The target is a protein containing DUF1805, possibly just one domain of it: MIEKKINFKNGVVTGYEIELPKTKLILARADKGFVMCGFLNILAADKFGEAACVVKGVSTIEDLLSGKIVEVSKSAEDLGVKTEMTGMAALEKFM

The starting binder is a nanobody of 113 residues: QVQLQESGGGLVQPGGSLRLSCAASGTDSRLGFMGWYRQAPGKERELVASIDPDGLIAYAESVEGRFTISRDNVKNTLYLQMNSLKPEDTAMYYCRDLIRKSWGQGTQVTVSS

The site spans a strand and loop around the target's Lys5 to Phe8, a helical stretch from Glu62 to Ser66, and a patch from Thr86 to Glu92. The nanobody meets it with all three CDR loops and some framework, and its residues are numbered sequentially, not by an antibody scheme. Every structure and every change in binding here is computed, not measured. Each mutant is compared with its parent, the best design up to that point.

In CDR1, the binder's Phe33 rests against the target's Leu65, Ser66, Thr86 and Met88. Is Phe33Leu likely to make the binder stickier? No, binding is predicted to stay about the same, and Phe33 remains. Leucine keeps only Ser66 and Met88, and the binder also loses Leu56's contact with target Ala89 and Lys101's salt bridge to target Asp63. The contacts do not explain why these losses cost so little.

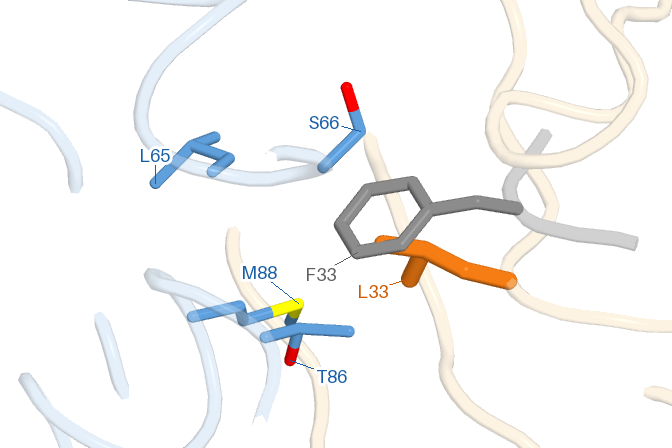
Phe33Leu beside Leu65, Ser66, Thr86 and Met88, with the old side chain gray, the new one orange and the target's residues blue. Dashes in these pictures mark polar contacts in a single prediction; the text goes by what most predictions agree on, which may be fewer bonds.

Does Phe33Gln, replacing that same ring, compromise recognition of the target? Yes, predicted recognition suffers badly. No reliable bound arrangement emerges, so we have no contacts to read. A polar amide is probably a poor partner for the greasy side chains of target Leu65 and Met88.

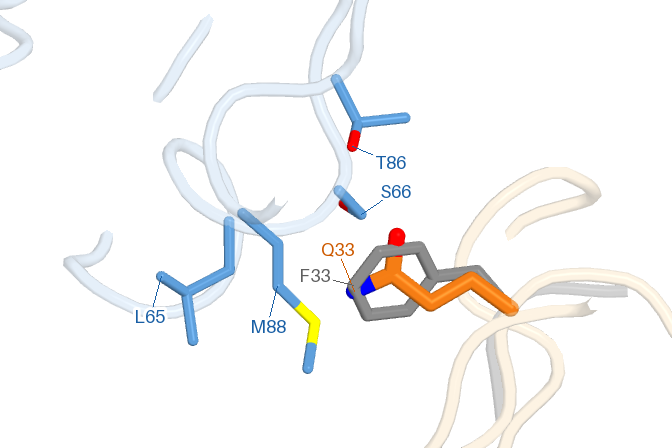
Phe33Gln with the target's Leu65, Ser66, Thr86 and Met88.

Could Phe33Ile, at the same spot, cost the binder some of its grip? Yes, the modelled grip loosens. Isoleucine reaches only the target's Ser66 and Thr86, and the Lys101 salt bridge goes. Leucine lost that bridge without penalty, so shape is the likelier cause: isoleucine branches close to the backbone and may fit less well.

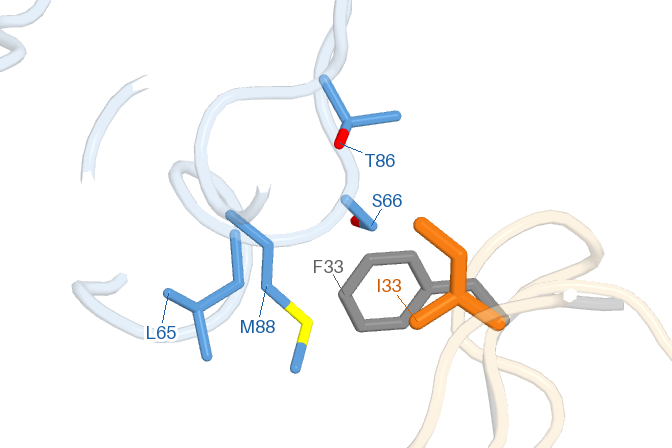
Phe33Ile with the target's Leu65, Ser66, Thr86 and Met88.

In CDR2, Tyr59 makes a backbone-to-backbone hydrogen bond with the target's Asn7. Would Tyr59Ser be expected to raise or lower binding? Neither; it likely leaves binding unchanged, and the parent stands. Serine makes the same bond, which needs no particular side chain, so the tyrosine ring seems to contribute little.

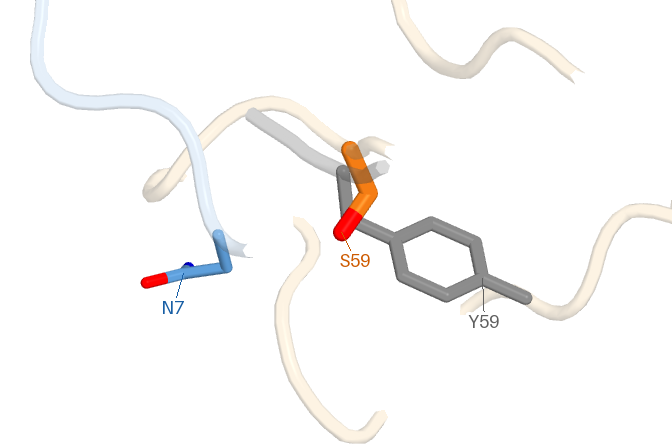
Tyr59Ser with the target's Asn7.

Also in CDR2, Leu56 lies against the target's Met88, Ala89 and Glu92. Is the Leu56Gly mutant a stronger binder? No, it is predicted to be far weaker. Glycine only grazes Met88 and Glu92, although the binder's Asp52 now meets Met88. Removing the side chain presumably uncovers the patch and may make the loop floppier.

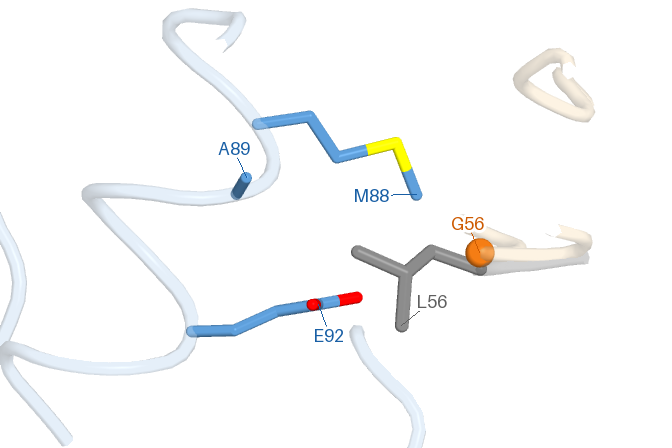
Leu56Gly with the target's Met88, Ala89 and Glu92.

Is Leu56Arg, over those same three target residues, likely to make the binder stickier? Yes, likely stickier, and this mutant becomes the parent. Arginine keeps all three contacts and adds a salt bridge to Glu92, while Lys101 loses its bridge to target Asp63. Arginine appears to suit a mixed surface, laying its hydrocarbon stem along Met88 and Ala89 and offering its positive tip to the acid.

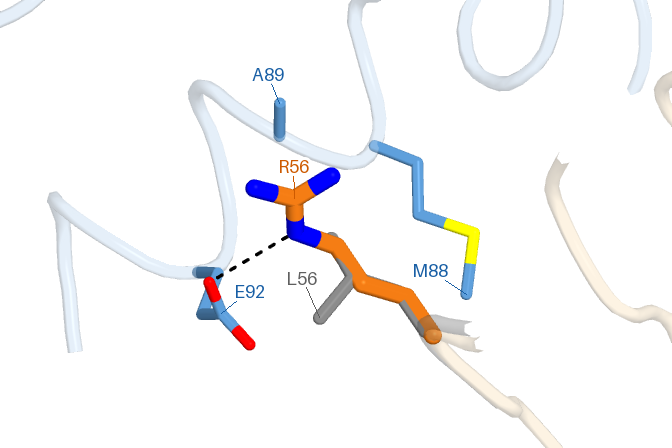
Leu56Arg with the target's Met88, Ala89 and Glu92.

In this parent, Asp52 of CDR2 touches the target's Met88. Does Asp52Met compromise recognition? Yes, severely, according to the prediction. The mutant yields no trustworthy complex, so any explanation is tentative. Methionine might seem a natural partner for methionine, but the longer chain may not fit, or the aspartate may help hold the loop in shape.

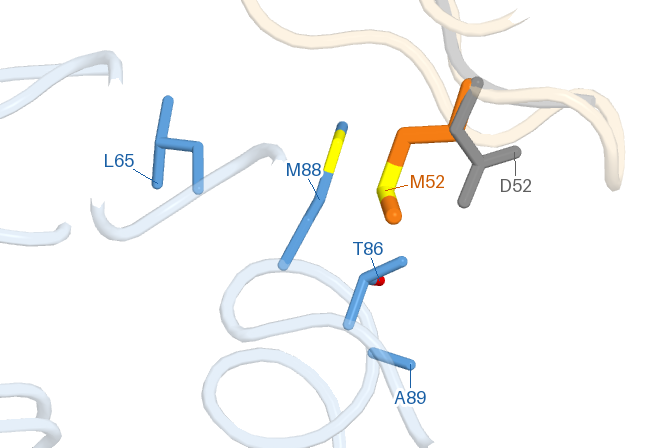
Asp52Met laid onto the parent's pose, with the target's Leu65, Thr86, Met88 and Ala89.

Arg56 now covers the target's Met88 and Ala89 and pairs with Glu92. Could Arg56His cost the binder some grip? Yes, the computed grip loosens greatly. Histidine touches Met88 and Glu92 but has neither the Ala89 contact nor the salt bridge, probably because it is shorter and mostly uncharged. The binder's Tyr37 also leaves target Glu62, and the return of the Lys101 bridge does not compensate.

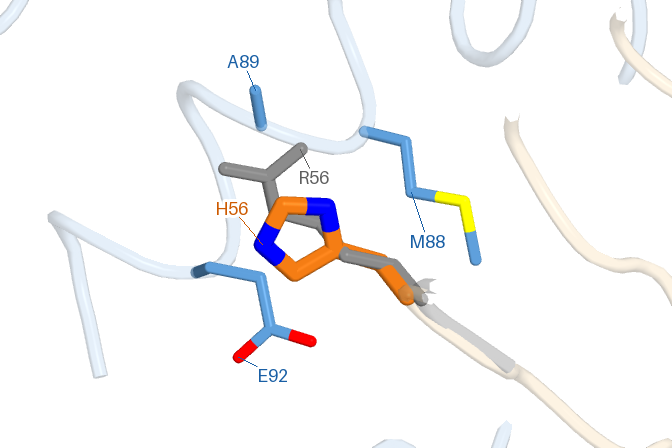
Arg56His with the target's Met88, Ala89 and Glu92.

Ala58 in CDR2 sits against the target's Phe8. Would Ala58Asn be expected to raise or lower binding? Lower it, most likely, and by a wide margin. Asparagine actually touches more of the target, namely Ile6, Phe8 and Met88, but all three are hydrophobic. Burying an amide there probably strips away its water without supplying hydrogen-bond partners, so more contact need not mean a better fit.

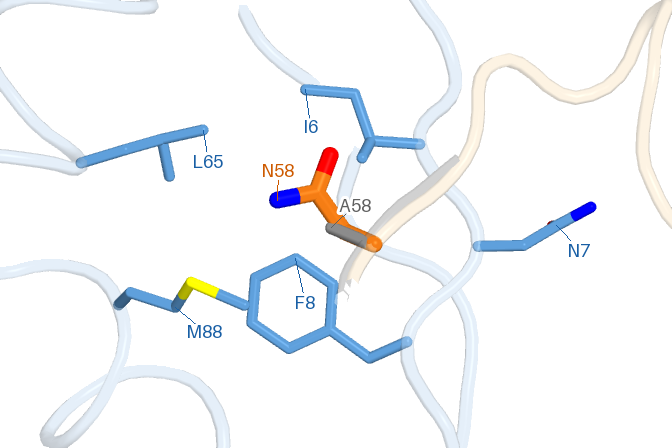
Ala58Asn with the target's Ile6, Asn7, Phe8, Leu65 and Met88.

Consider Arg56 again, with its packing and its bridge to target Glu92. Is the Arg56Met mutant a stronger binder? No, it is modelled as much weaker. Methionine still lies on the target's Met88 and Ala89 but no longer engages Glu92. A long, flexible chain without the charge is apparently not enough.

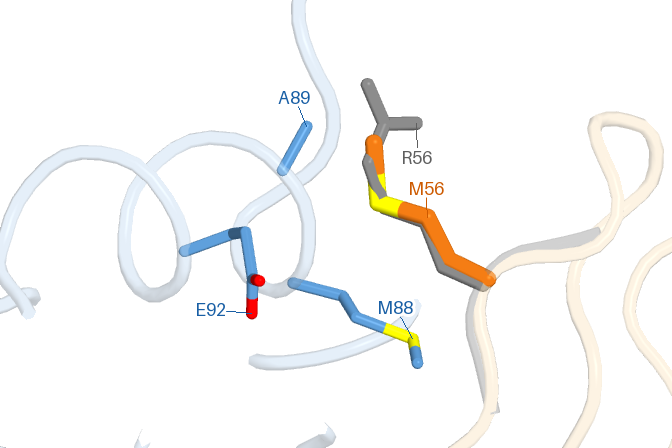
Arg56Met with the target's Met88, Ala89 and Glu92.

Tyr59 still offers only its backbone hydrogen bond to target Asn7. Is Tyr59Trp likely to make the binder stickier? Yes, likely stickier, and it is carried forward alongside Arg56. Tryptophan keeps the bond and spreads over the target's Asn7, Phe8 and Lys9, while the binder's Ile57 also reaches Lys9. The broad double ring seems to outweigh what the framework gives up: Glu61's hydrogen bond and packing with target Lys5, and Glu64's packing against target Asn7.

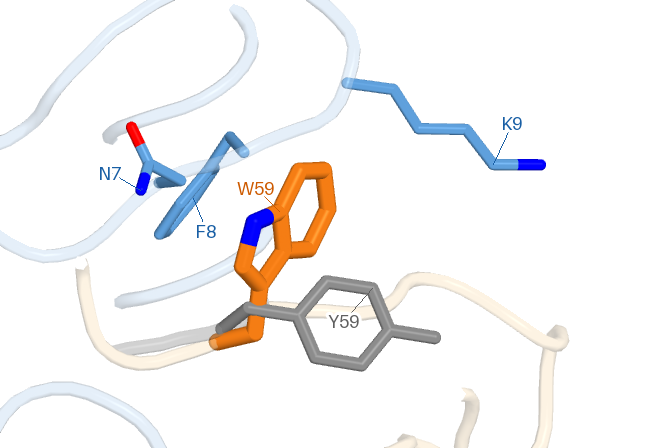
Tyr59Trp with the target's Asn7, Phe8 and Lys9.

With Trp59 in place, Arg56 still rests on the target's Met88 and Ala89 and bridges to Glu92. Does Arg56Ile compromise recognition? Yes, predicted recognition falls sharply. Isoleucine touches all three and target Phe8 besides, but it cannot form a salt bridge, and the binder's Ile57 slips off target Lys9. Once again, extra packing seems no replacement for the charge pair.

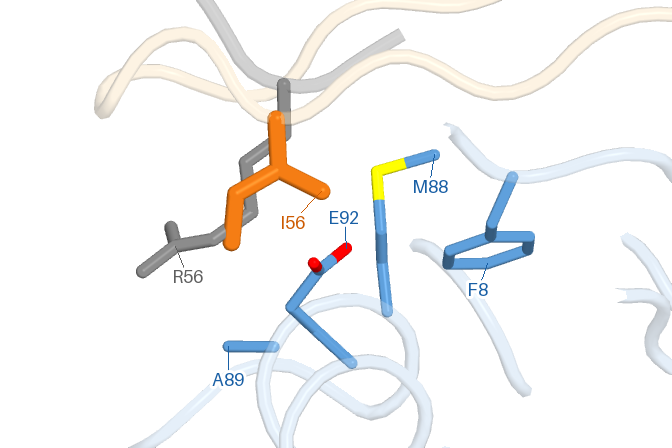
Arg56Ile with the target's Phe8, Met88, Ala89 and Glu92.

Over in CDR3, Ile99 leans on the target's Ser66. Could Ile99Lys cost the binder some grip? No, the predicted grip stays about as before, and the parent keeps isoleucine. Lysine makes the same contact and finds no charged partner. That two such different side chains serve equally suggests an undemanding, perhaps partly exposed position.

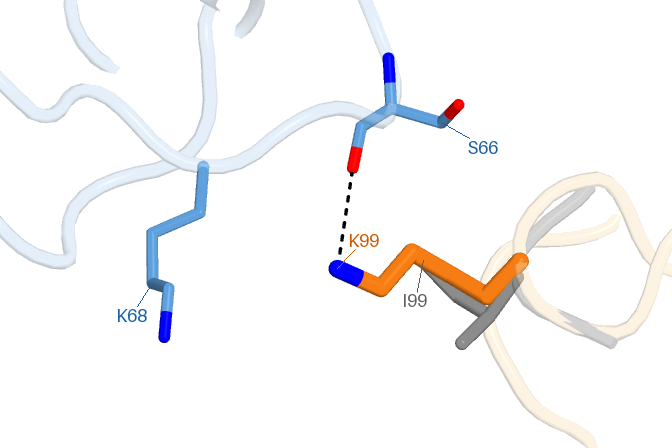
Ile99Lys with the target's Ser66 and Lys68.

Next door, Leu98 also contacts target Ser66 in the current parent. Would Leu98Ser be expected to raise or lower binding? Raise it, most likely, and this mutant is the new parent. Yet serine scarcely brushes Ser66, and the binder's Ile99 loses its contact there too. The contacts do not account for the gain, though a small polar residue may sit more comfortably beside this polar stretch of helix.

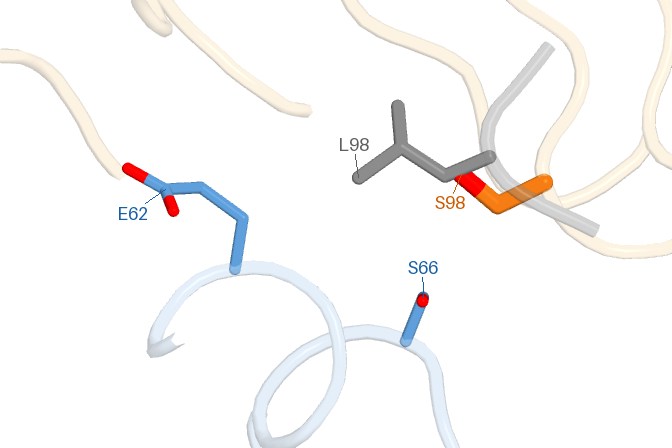
Leu98Ser with the target's Glu62 and Ser66.

In a parent carrying Arg56, Trp59 and Ser98, Phe33 still touches the target's Leu65, Ser66, Thr86 and Met88. Is the Phe33Ile mutant a stronger binder in this setting? No, it is predicted to be far weaker. Isoleucine holds the last three but misses Leu65, and the binder loses Asp52's contact with Met88 and Ile57's with target Lys9. Its branched shape may fit poorly enough to disturb CDR2 as well.

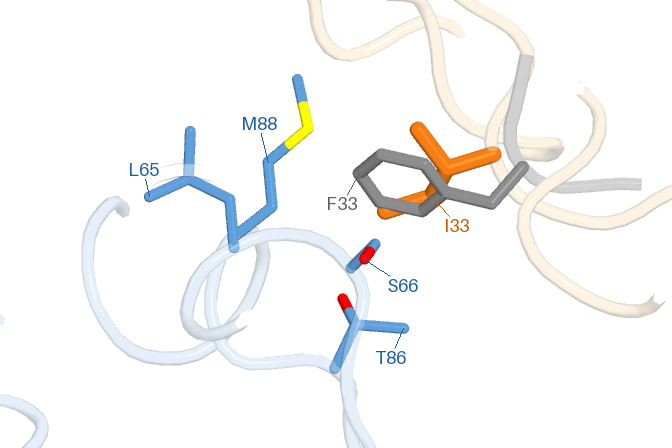
Phe33Ile in the later parent, with the target's Leu65, Ser66, Thr86 and Met88.

Trp59 bonds to the backbone of target Asn7 and covers Asn7, Phe8 and Lys9. Is Trp59Phe likely to make the binder stickier? No, likely less sticky, so tryptophan stays. Phenylalanine keeps only the backbone bond, and the binder's Ile57 again leaves Lys9. Like tyrosine, it has a single ring, which seems too small to span this surface.

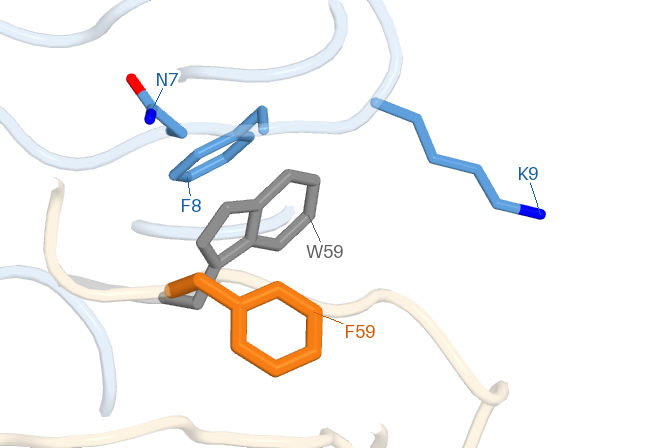
Trp59Phe with the target's Asn7, Phe8 and Lys9.

The best design overall is Leu56Arg+Tyr59Trp+Leu98Ser, predicted to bind far better than the starting nanobody, with a confidently modelled interface: QVQLQESGGGLVQPGGSLRLSCAASGTDSRLGFMGWYRQAPGKERELVASIDPDGRIAWAESVEGRFTISRDNVKNTLYLQMNSLKPEDTAMYYCRDSIRKSWGQGTQVTVSS

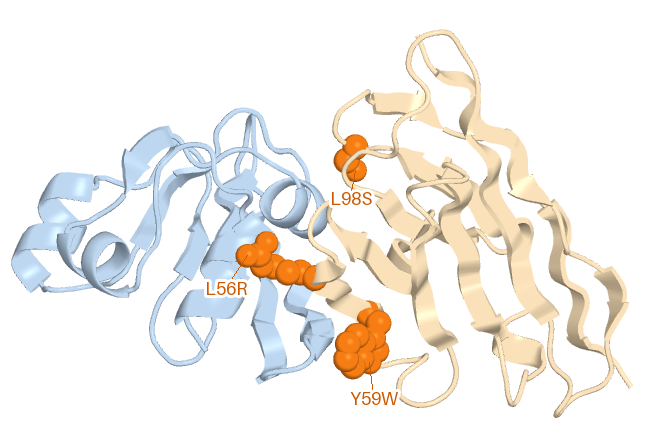
The whole final complex, with the target pale blue, the binder pale orange and the side chains that differ from the start as orange spheres.

So what does this target want from a binder? The predictions favor an interface carried by CDR2 and position 33 of CDR1. At 56 they favor arginine, which both covers the target's Met88 and Ala89 and pairs with Glu92; leucine is second to it, and glycine, histidine, methionine and isoleucine are to be avoided. At 59 they favor tryptophan, which adds packing along target Asn7 to Lys9 to a backbone bond that smaller residues also make.

Position 33 calls for a hydrophobic side chain of suitable shape against the patch around target Met88: phenylalanine, or leucine in the starting design, but not isoleucine or glutamine. Alanine at 58, facing target Phe8, and aspartate at 52, beside Met88, are best kept, although each has been compared with just one alternative. CDR3 seems to need little contact, with serine preferred to leucine at 98 and either isoleucine or lysine acceptable at 99. Throughout, the predictions favor matching each side chain's shape and charge to its patch over simply touching more of the target.